A minibinder against a Pseudomonas TPR protein

An isoleucine in a short loop, flanked by an arginine and an aspartate, marked the site on this target, a tetratricopeptide repeat (TPR) protein from Pseudomonas. The binder was a minibinder of 85 residues. Every structure described here, and every gain, loss or tie, was computed rather than measured.

Target sequence: MTDPFIEIHELLRGKDYETAFNRLYNKNTNSISEEFKEDYNHAWYIIGDIFFKSSNYEMAIHSFKKALESRIDDIEAYRALANSYSAIGAPEKSCEQLNTALQFSPNDPILNYNLGNAFFDIGDYKKAIKAYEKVPHDQGEIYTLAQENIKRSKDLVS

Starting binder sequence: MFLPREYRERIRKARAALRALNKKYEEMVESGKATEEIKDQAIGIAAALQKAAESGNYDVEVEYDEDGGIKAITITPVDEDEEEE

In silico complex, binder last:
């Protein structure tokens, strides 16, 4: 059996988002096309990513939520959903999604970095610092960014 | 790592239970029965199963009802000394 997502990923690499979306989603049935029925989670995730890259954050949010209906432990979908909420200026909802993802992977460096960003946007700089401090020193660029944001947060606390 | 075969079996059972939970939750969403309370319970159970799948320190048992649906999931620590750490 051929993996139906191979051609979708090729379309995404070529930035042909419209063709990728029209193959993934059947507007006549308002559902994922039958070709992708074996993995609704991945299909909805790709659709969410397409909308996110097009700055249609409301439709990205909808799509990532649909992905989570098929896989409630999809950490990448929670992170993408949180990023979408951040983009529309809803950092409290972003925190909610990140905290849910952290139930599955409490020490994930990217999740803790993103949680720091969400607390920073809320204006809770003490919680932002605590989240950023959970990014281990061996994480390269993400650690450097977290340390810079700790410094910024400390300046804003006092 | 002291008993690799038993350890791998516990991980396999936890992963299978997680797949079964996700399938049941998807079915509840499709039927309109997935309330926010059920979602929160499913997240909590899924997180516990993920911990079991990563550690191998839990016995996971799934009880099925007559229709093949999940009736209960039981997650029990195997080594109490490891729980205290």
């Amino acid at each position: 059996m051929t993996d139906p997502f191979i051609e979708i990923h090729e379309l995404l690499r070529g930035k042909d988002y419209e063709t990728a979306f029209n193959r993934l989603y059947n507007k006549n049935t308002n559902s994922i096309s039958e070709e992708f029925k074996e993995d609704y989670n991945h299909a909805w995730y790709i659709i969410g990513d397409i909308f996110f890259k097009s700055s249609n954050y409301e439709m990205a949010i909808h799509s990532f939520k649909k992905a989570l209906e098929s896989r409630i432990d999809d950490i990448e979908a929670y992170r993408a959903l949180a990023n979408s909420y951040s983009a529309i200026g809803a950092p409290e909802k972003s925190c909610e999604q990140l905290n849910t993802a952290l139930q599955f992977s409490p020490n994930d460096p990217i999740l803790n970095y993103n949680l720091g960003n969400a607390f920073f946007d809320i204006g809770d700089y003490k919680k932002a610092i605590k989240a950023y401090e959970k990014v281990p020193h061996d994480q390269g660029e993400i650690y450097t960014l977290a340390q810079e944001n700790i410094k910024r947060s400390k300046d804003l606390v006092s | 790592m002291f008993l690799p075969r038993e350890y791998r079996e516990r991980i396999r059972k936890a992963r299978a239970a997680l797949r079964a939970l996700n399938k049941k939750y998807e079915e509840m969403v499709e039927s309109g029965k997935a309330t926010e309370e059920i979602k929160d319970q499913a997240i909590g159970i899924a997180a516990a199963l993920q911990k079991a799948a990563e550690s191998g320190n839990y016995d996971v048992e799934v009880e099925y009802d007559e229709d093949g649906g999940i009736k209960a999931i039981t997650i029990t620590p195997v080594d109490e000394d490891e729980e205290e750490e």

In the starting model, the binder's first helix lay along that loop. Binder L18 rested on target D73, while binder N22 touched target R71 and hydrogen-bonded to D73 and the backbone of I72. Further along, binder Y25, E26 and V29 met target I72, S70 and E69, respectively. From the second helix, binder I43 reached target I72, T100 and F104, binder A46 lay against F104, and binder A47 touched target Q103 and F104. This design was the first running best.

The predicted verdict on Y25I, in the first helix, was greatly reduced binding. The tyrosine had lain against target I72, and with isoleucine in its place the binder could not be positioned reliably. A shorter, branched side chain probably could not cover I72 as a flat ring did.

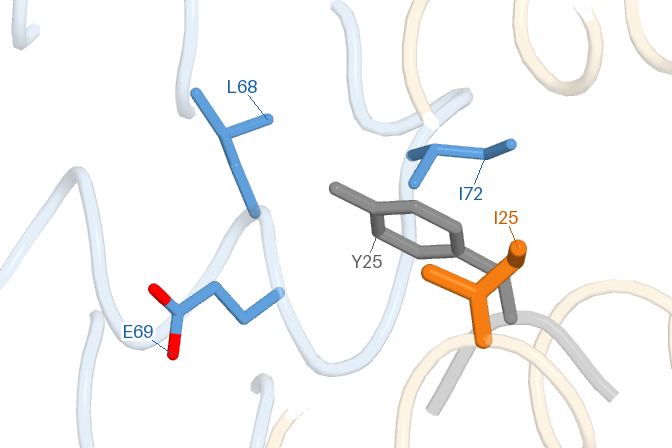
Y25I near target L68, E69 and I72, with the old side chain in gray, the new one in orange and target residues in blue. In every panel, a dashed line is a polar contact in that particular model; some don't hold up in repeat predictions, and the text doesn't count them.

The model suggested that A47F+Q50L, in the second helix, left affinity far lower than before. Binder A47 had fitted against target Q103 and F104, while Q50 had only grazed target D73 and F104. The variant had no trustworthy placement. A phenyl ring may have been too bulky for the alanine's space, although the leucine could have shared the blame.

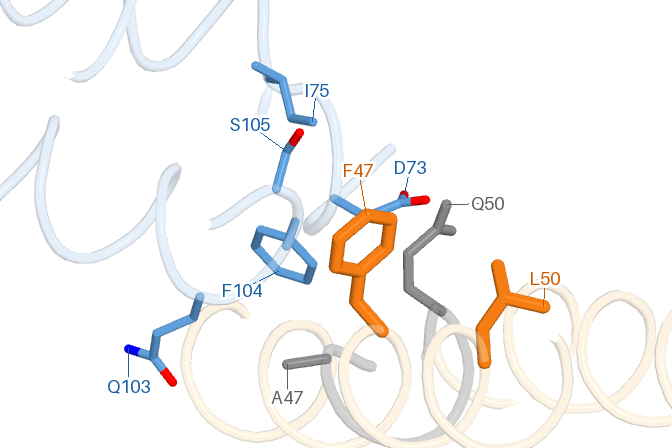
A47F+Q50L laid onto the earlier design's pose, near target D73, Q103 and F104.

For A47W, the computed result was a loss of binding relative to the running best. The binder adopted a different pose, in which the tryptophan lay against target Y17, E18, F21, I50 and F51, whereas the alanine had touched Q103 and F104. The move suggested that the original interface had no room for so large a ring.

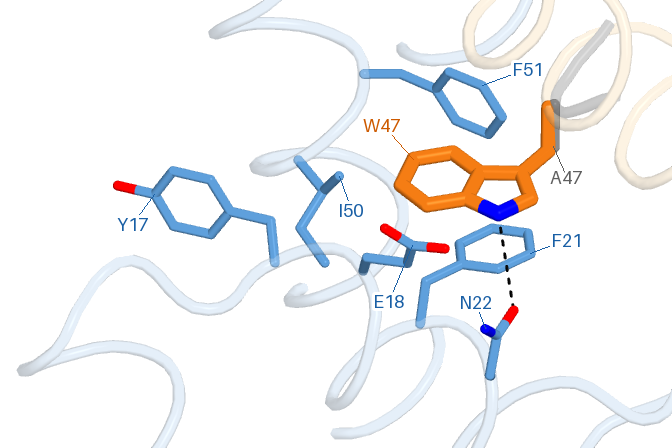
A47W with the old binder laid onto the new pose, near target Y17, E18, F21, I50 and F51.

The verdict on E26I was weaker predicted binding. This first-helix glutamate had both touched target S70 and hydrogen-bonded to it, and the variant yielded no dependable complex. An isoleucine side chain cannot form hydrogen bonds, so the loss of a polar partner for the serine was a plausible cause.

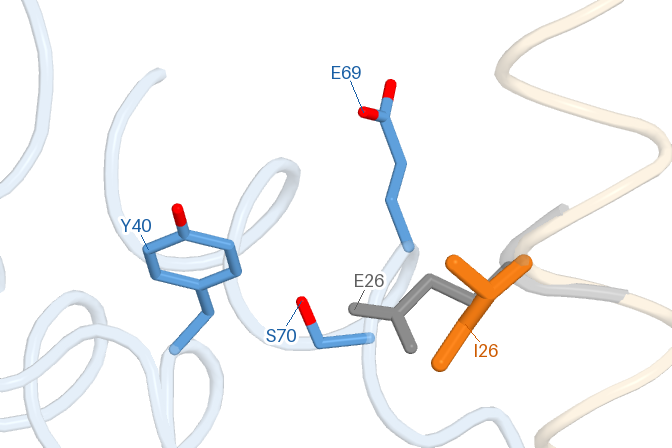
E26I beside target Y40, E69 and S70.

According to the model, Y25W left affinity higher than before. The tryptophan kept the tyrosine's contact with target I72, extended onto E69, and added hydrogen bonding to the backbone of target L68 and E69. Backbone carbonyls near the end of a helix often lack partners, and the indole probably suited this spot by offering them an NH while its broad face covered the isoleucine. Y25W was carried forward.

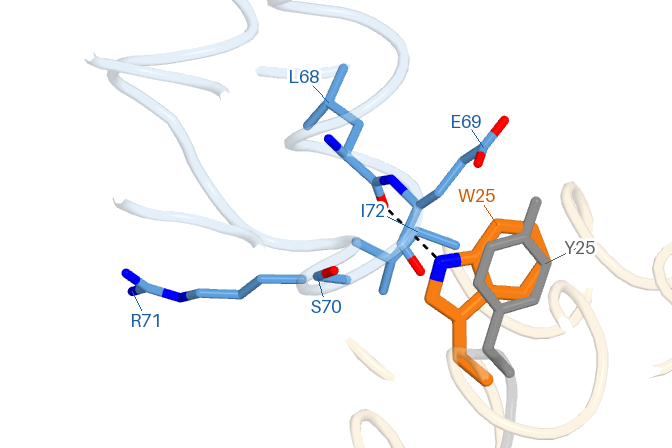
Y25W beside the target stretch from L68 to I72.

With N22H+A47H, predicted binding fell far below that of the running best. Binder H22 still touched target R71 and hydrogen-bonded to D73, but lacked the asparagine's bond to the I72 backbone. Binder H47 kept target F104 and lost Q103. Either ring may have fitted poorly where a smaller residue had sat, and the variant did not separate their effects.

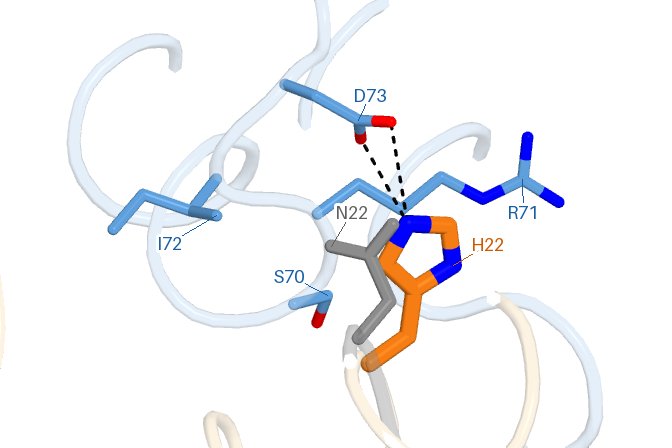
N22H beside target R71, I72 and D73.

The computed verdict on A47E+Q50D was reduced binding. Binder E47 kept the alanine's contacts with target Q103 and F104 and added a hydrogen bond to Q103. Binder D50, replacing a glutamine that only brushed F104, put its carboxylate close to target D73. Repulsion between the like charges may have outweighed the new bond, though a cost from the glutamate could not be excluded.

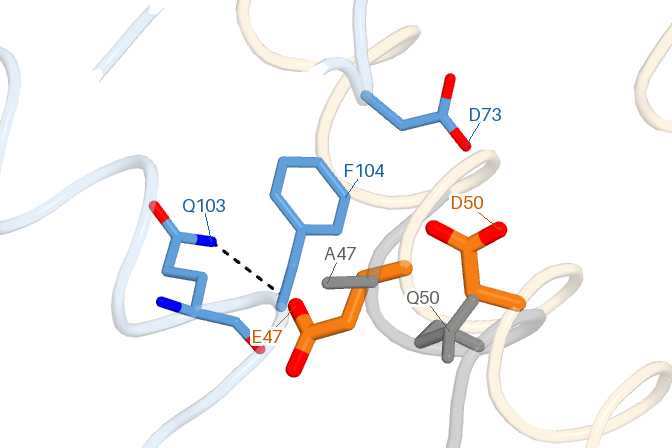
A47E+Q50D facing target D73, Q103 and F104.

The model suggested that E26R+I38V raised affinity. Binder R26 still lay against target S70, but its hydrogen bond now went to the serine's backbone. Arginine is a long, flexible donor, and its positive charge may also have suited the neighbourhood of target E69 better than a glutamate did. Binder position 38, in the second helix, made no lasting contact as either isoleucine or valine. The contacts thus pointed toward the arginine without isolating it, and both substitutions were kept.

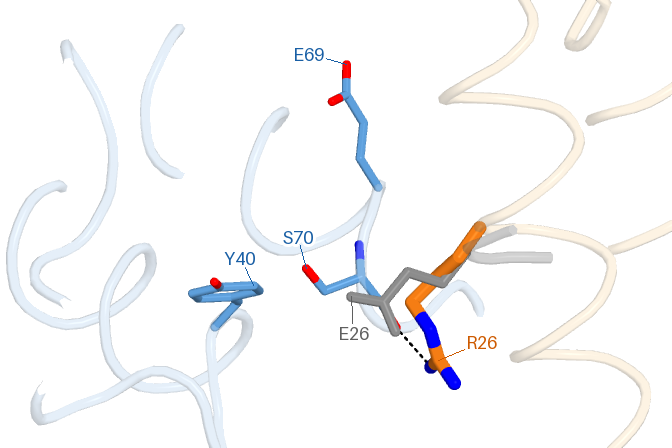
E26R beside target Y40, E69 and S70.

When binding was computed for A46I, the result was a large loss against the running best. The isoleucine kept the alanine's contact with target F104 and also pressed on D73. Binder L18 came away from D73, and binder Q50, which in the running best now hydrogen-bonded to the F104 backbone, switched to D73. The added bulk seemed to have disturbed the fit of the surrounding residues.

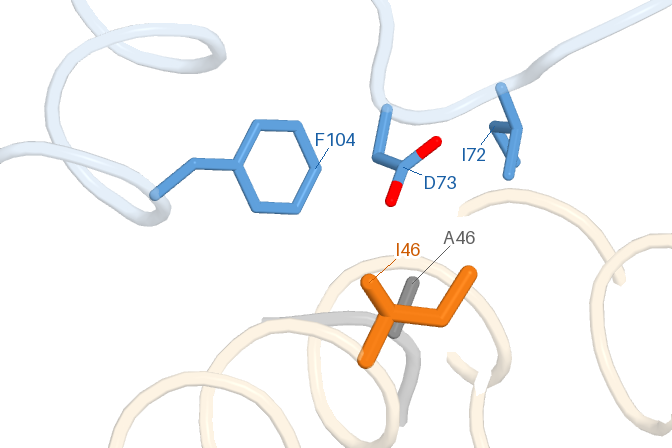
A46I among target I72, D73 and F104.

The verdict on W25F+R26E was a steep drop in predicted binding. Binder F25 still covered target E69 and I72, but had no donor for the backbone of L68 and E69. Binder E26 hydrogen-bonded to target S70 as it had at the start, giving up the arginine's backbone bond. Losing these links to the target's main chain together was a likely explanation.

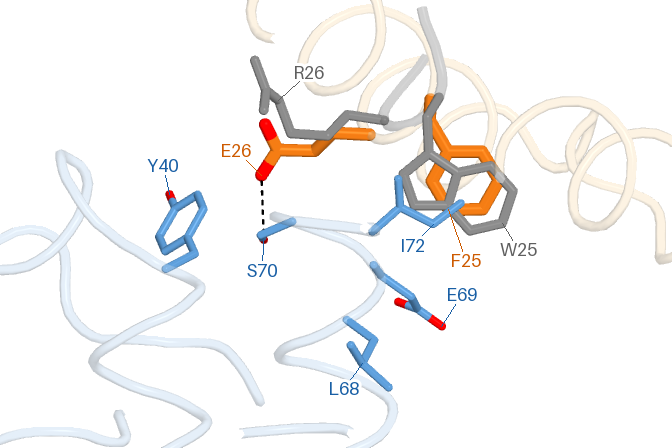
W25F+R26E near target L68, E69, S70 and I72.

In the model, A46Q+Q50L left affinity lower than before. Binder Q46 reached beyond target F104 to I72 and D73, hydrogen-bonding to the latter. Binder L50 stayed against F104 but could not bond to its backbone, and binder L18 again lost D73. As with A46I, a larger residue at 46 came with new contacts and the loss of an old one, although here the leucine may also have mattered.

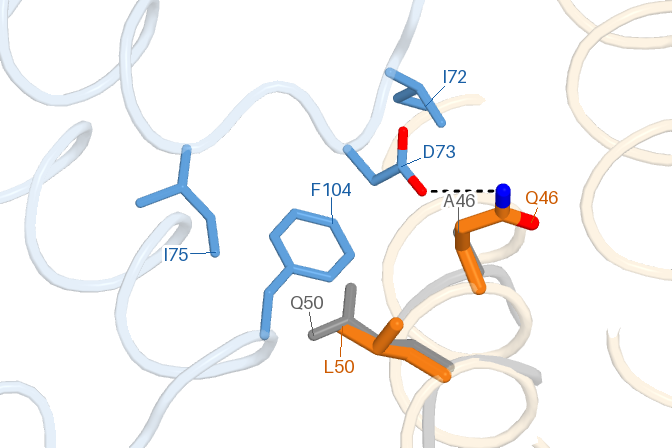
A46Q+Q50L near target I72, D73 and F104.

For I43L, the binding prediction was a loss relative to the running best. The leucine touched the same target residues as the isoleucine, namely I72, T100 and F104. Elsewhere, however, binder W25 no longer rested on target E69, and binder Q50 lost its bond to the F104 backbone. Moving the branch point of this side chain may have shifted how both helices sat.

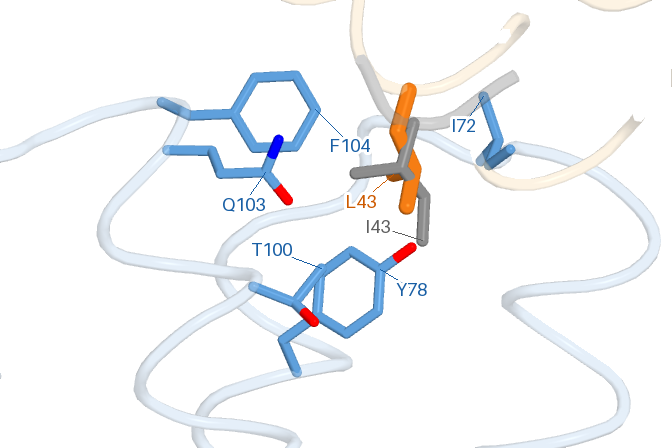
I43L among target I72, Y78, T100 and F104.

The predicted verdict on W25Y+A46N was much weaker binding. The tryptophan had engaged target L68, E69 and I72, and the alanine had lain against F104. No reliable complex emerged, so there were no new contacts to explain the result. Crowding at binder position 46 would have been consistent with the earlier variants there, but removing the indole could also have contributed.

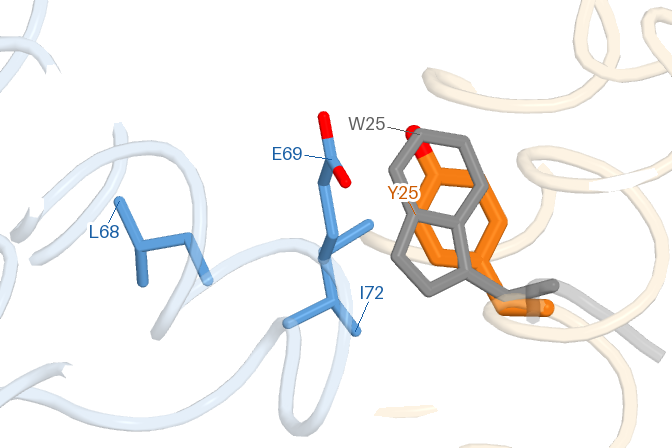
W25Y, from the W25Y+A46N variant, near target L68, E69 and I72.

The model indicated that N22T left affinity far below where it had been. The threonine kept the contact with target R71 but lost the hydrogen bonds to D73 and the I72 backbone. An asparagine amide can donate and accept at once, and it reaches further than a threonine hydroxyl. Since this substitution came alone, it was good evidence that binder position 22 needed a particular geometry as well as polarity.

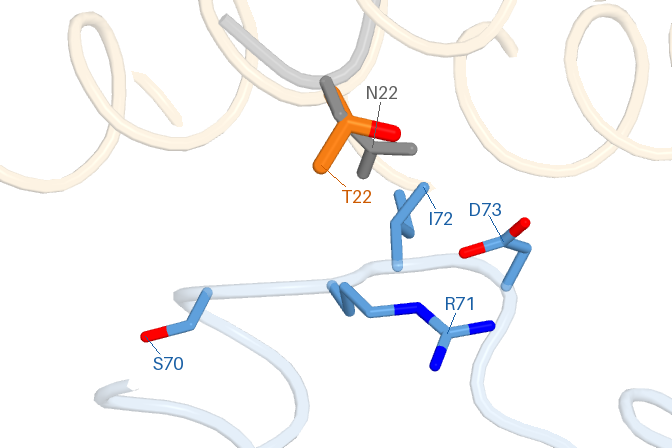
N22T beside target R71, I72 and D73.

Computed binding for W25Y+Q50I came out about level with the running best, which was retained. Binder Y25 lay on target E69 and I72 without the tryptophan's backbone bonds, and binder R26 lost its bond to the S70 backbone. Binder I50 gave up the bond to the F104 backbone but touched both target D73 and F104. That packing may have offset the losses, though the contacts did not clearly account for the tie.

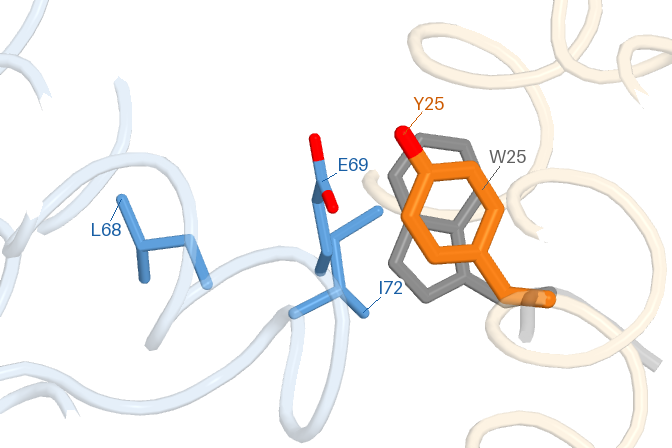
W25Y, from the W25Y+Q50I variant, near target L68, E69 and I72.

The verdict on R19E+Q50H was improved binding in the model. In the first helix, binder R19 had had no stable partner, whereas E19 formed a salt bridge with target R71. Binder H50 exchanged the glutamine's bond to the F104 backbone for one to target D73, and lay against both residues. An imidazole plausibly suited a spot between a carboxylate and an aromatic ring, being both a donor and a flat surface. Both substitutions were carried forward.

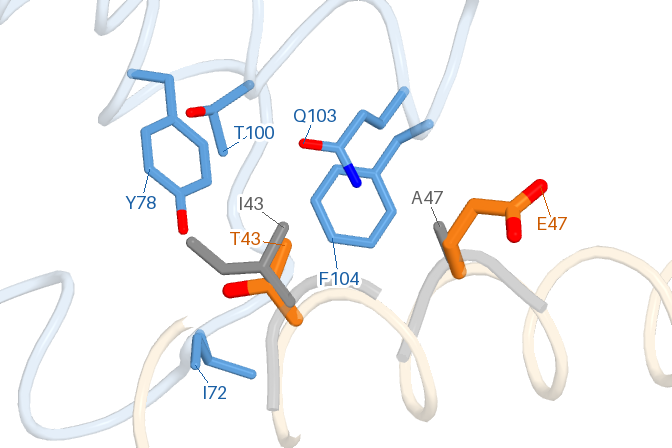
Q50H beside target D73, I75 and F104.

The model suggested that E19Q left affinity about where it was, and the running best kept its glutamate. The salt bridge to target R71 disappeared, and the glutamine found no lasting contact, so the bridge apparently added little. The preceding gain more likely came from binder H50, from removing an arginine near target R71, or from both.

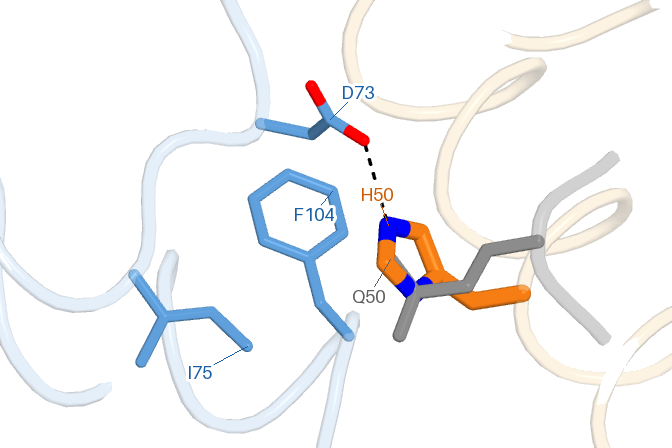

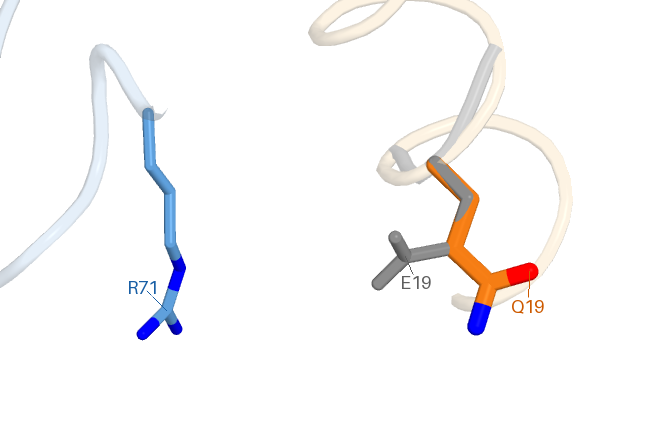

E19Q beside target R71.

The best design overall carried R19E+Y25W+E26R+I38V+Q50H. Its predicted binding was far better than that of the starting design, and its interface was modelled with confidence.

Final binder sequence: MFLPREYRERIRKARAALEALNKKWREMVESGKATEEVKDQAIGIAAALHKAAESGNYDVEVEYDEDGGIKAITITPVDEDEEEE

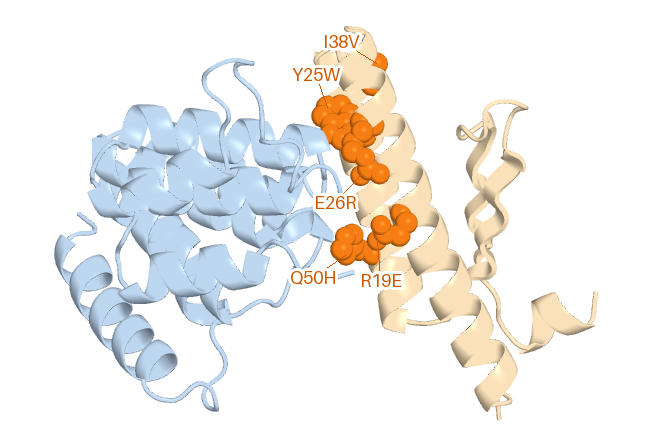
The whole final complex, with the target in pale blue, the binder in pale orange and the side chains that differ from the start as orange spheres.

Taken together, the predictions favored a binder that covered target I72 and F104 and hydrogen-bonded along the stretch from L68 to D73. On the binder's first helix, they favored asparagine at 22 to link the I72 backbone with D73, and tryptophan at 25 to combine a broad ring with a backbone-directed donor. Tyrosine at 25 kept pace only when paired with isoleucine at 50. Arginine, introduced alongside I38V, was the preferred partner for target S70 at position 26, while position 19 accepted glutamate or glutamine.

On the binder's second helix, the predictions favored isoleucine over leucine at 43, alanines at 46 and 47 close against target F104, and, in company with R19E, histidine at 50 between D73 and F104. They argued against enlarging either alanine, replacing N22, putting isoleucine at 25 or 26, and probably placing an acid next to target D73. Several variants gained a hydrogen bond and still lost predicted affinity, so a new contact counted for little until the rest of the interface had been checked.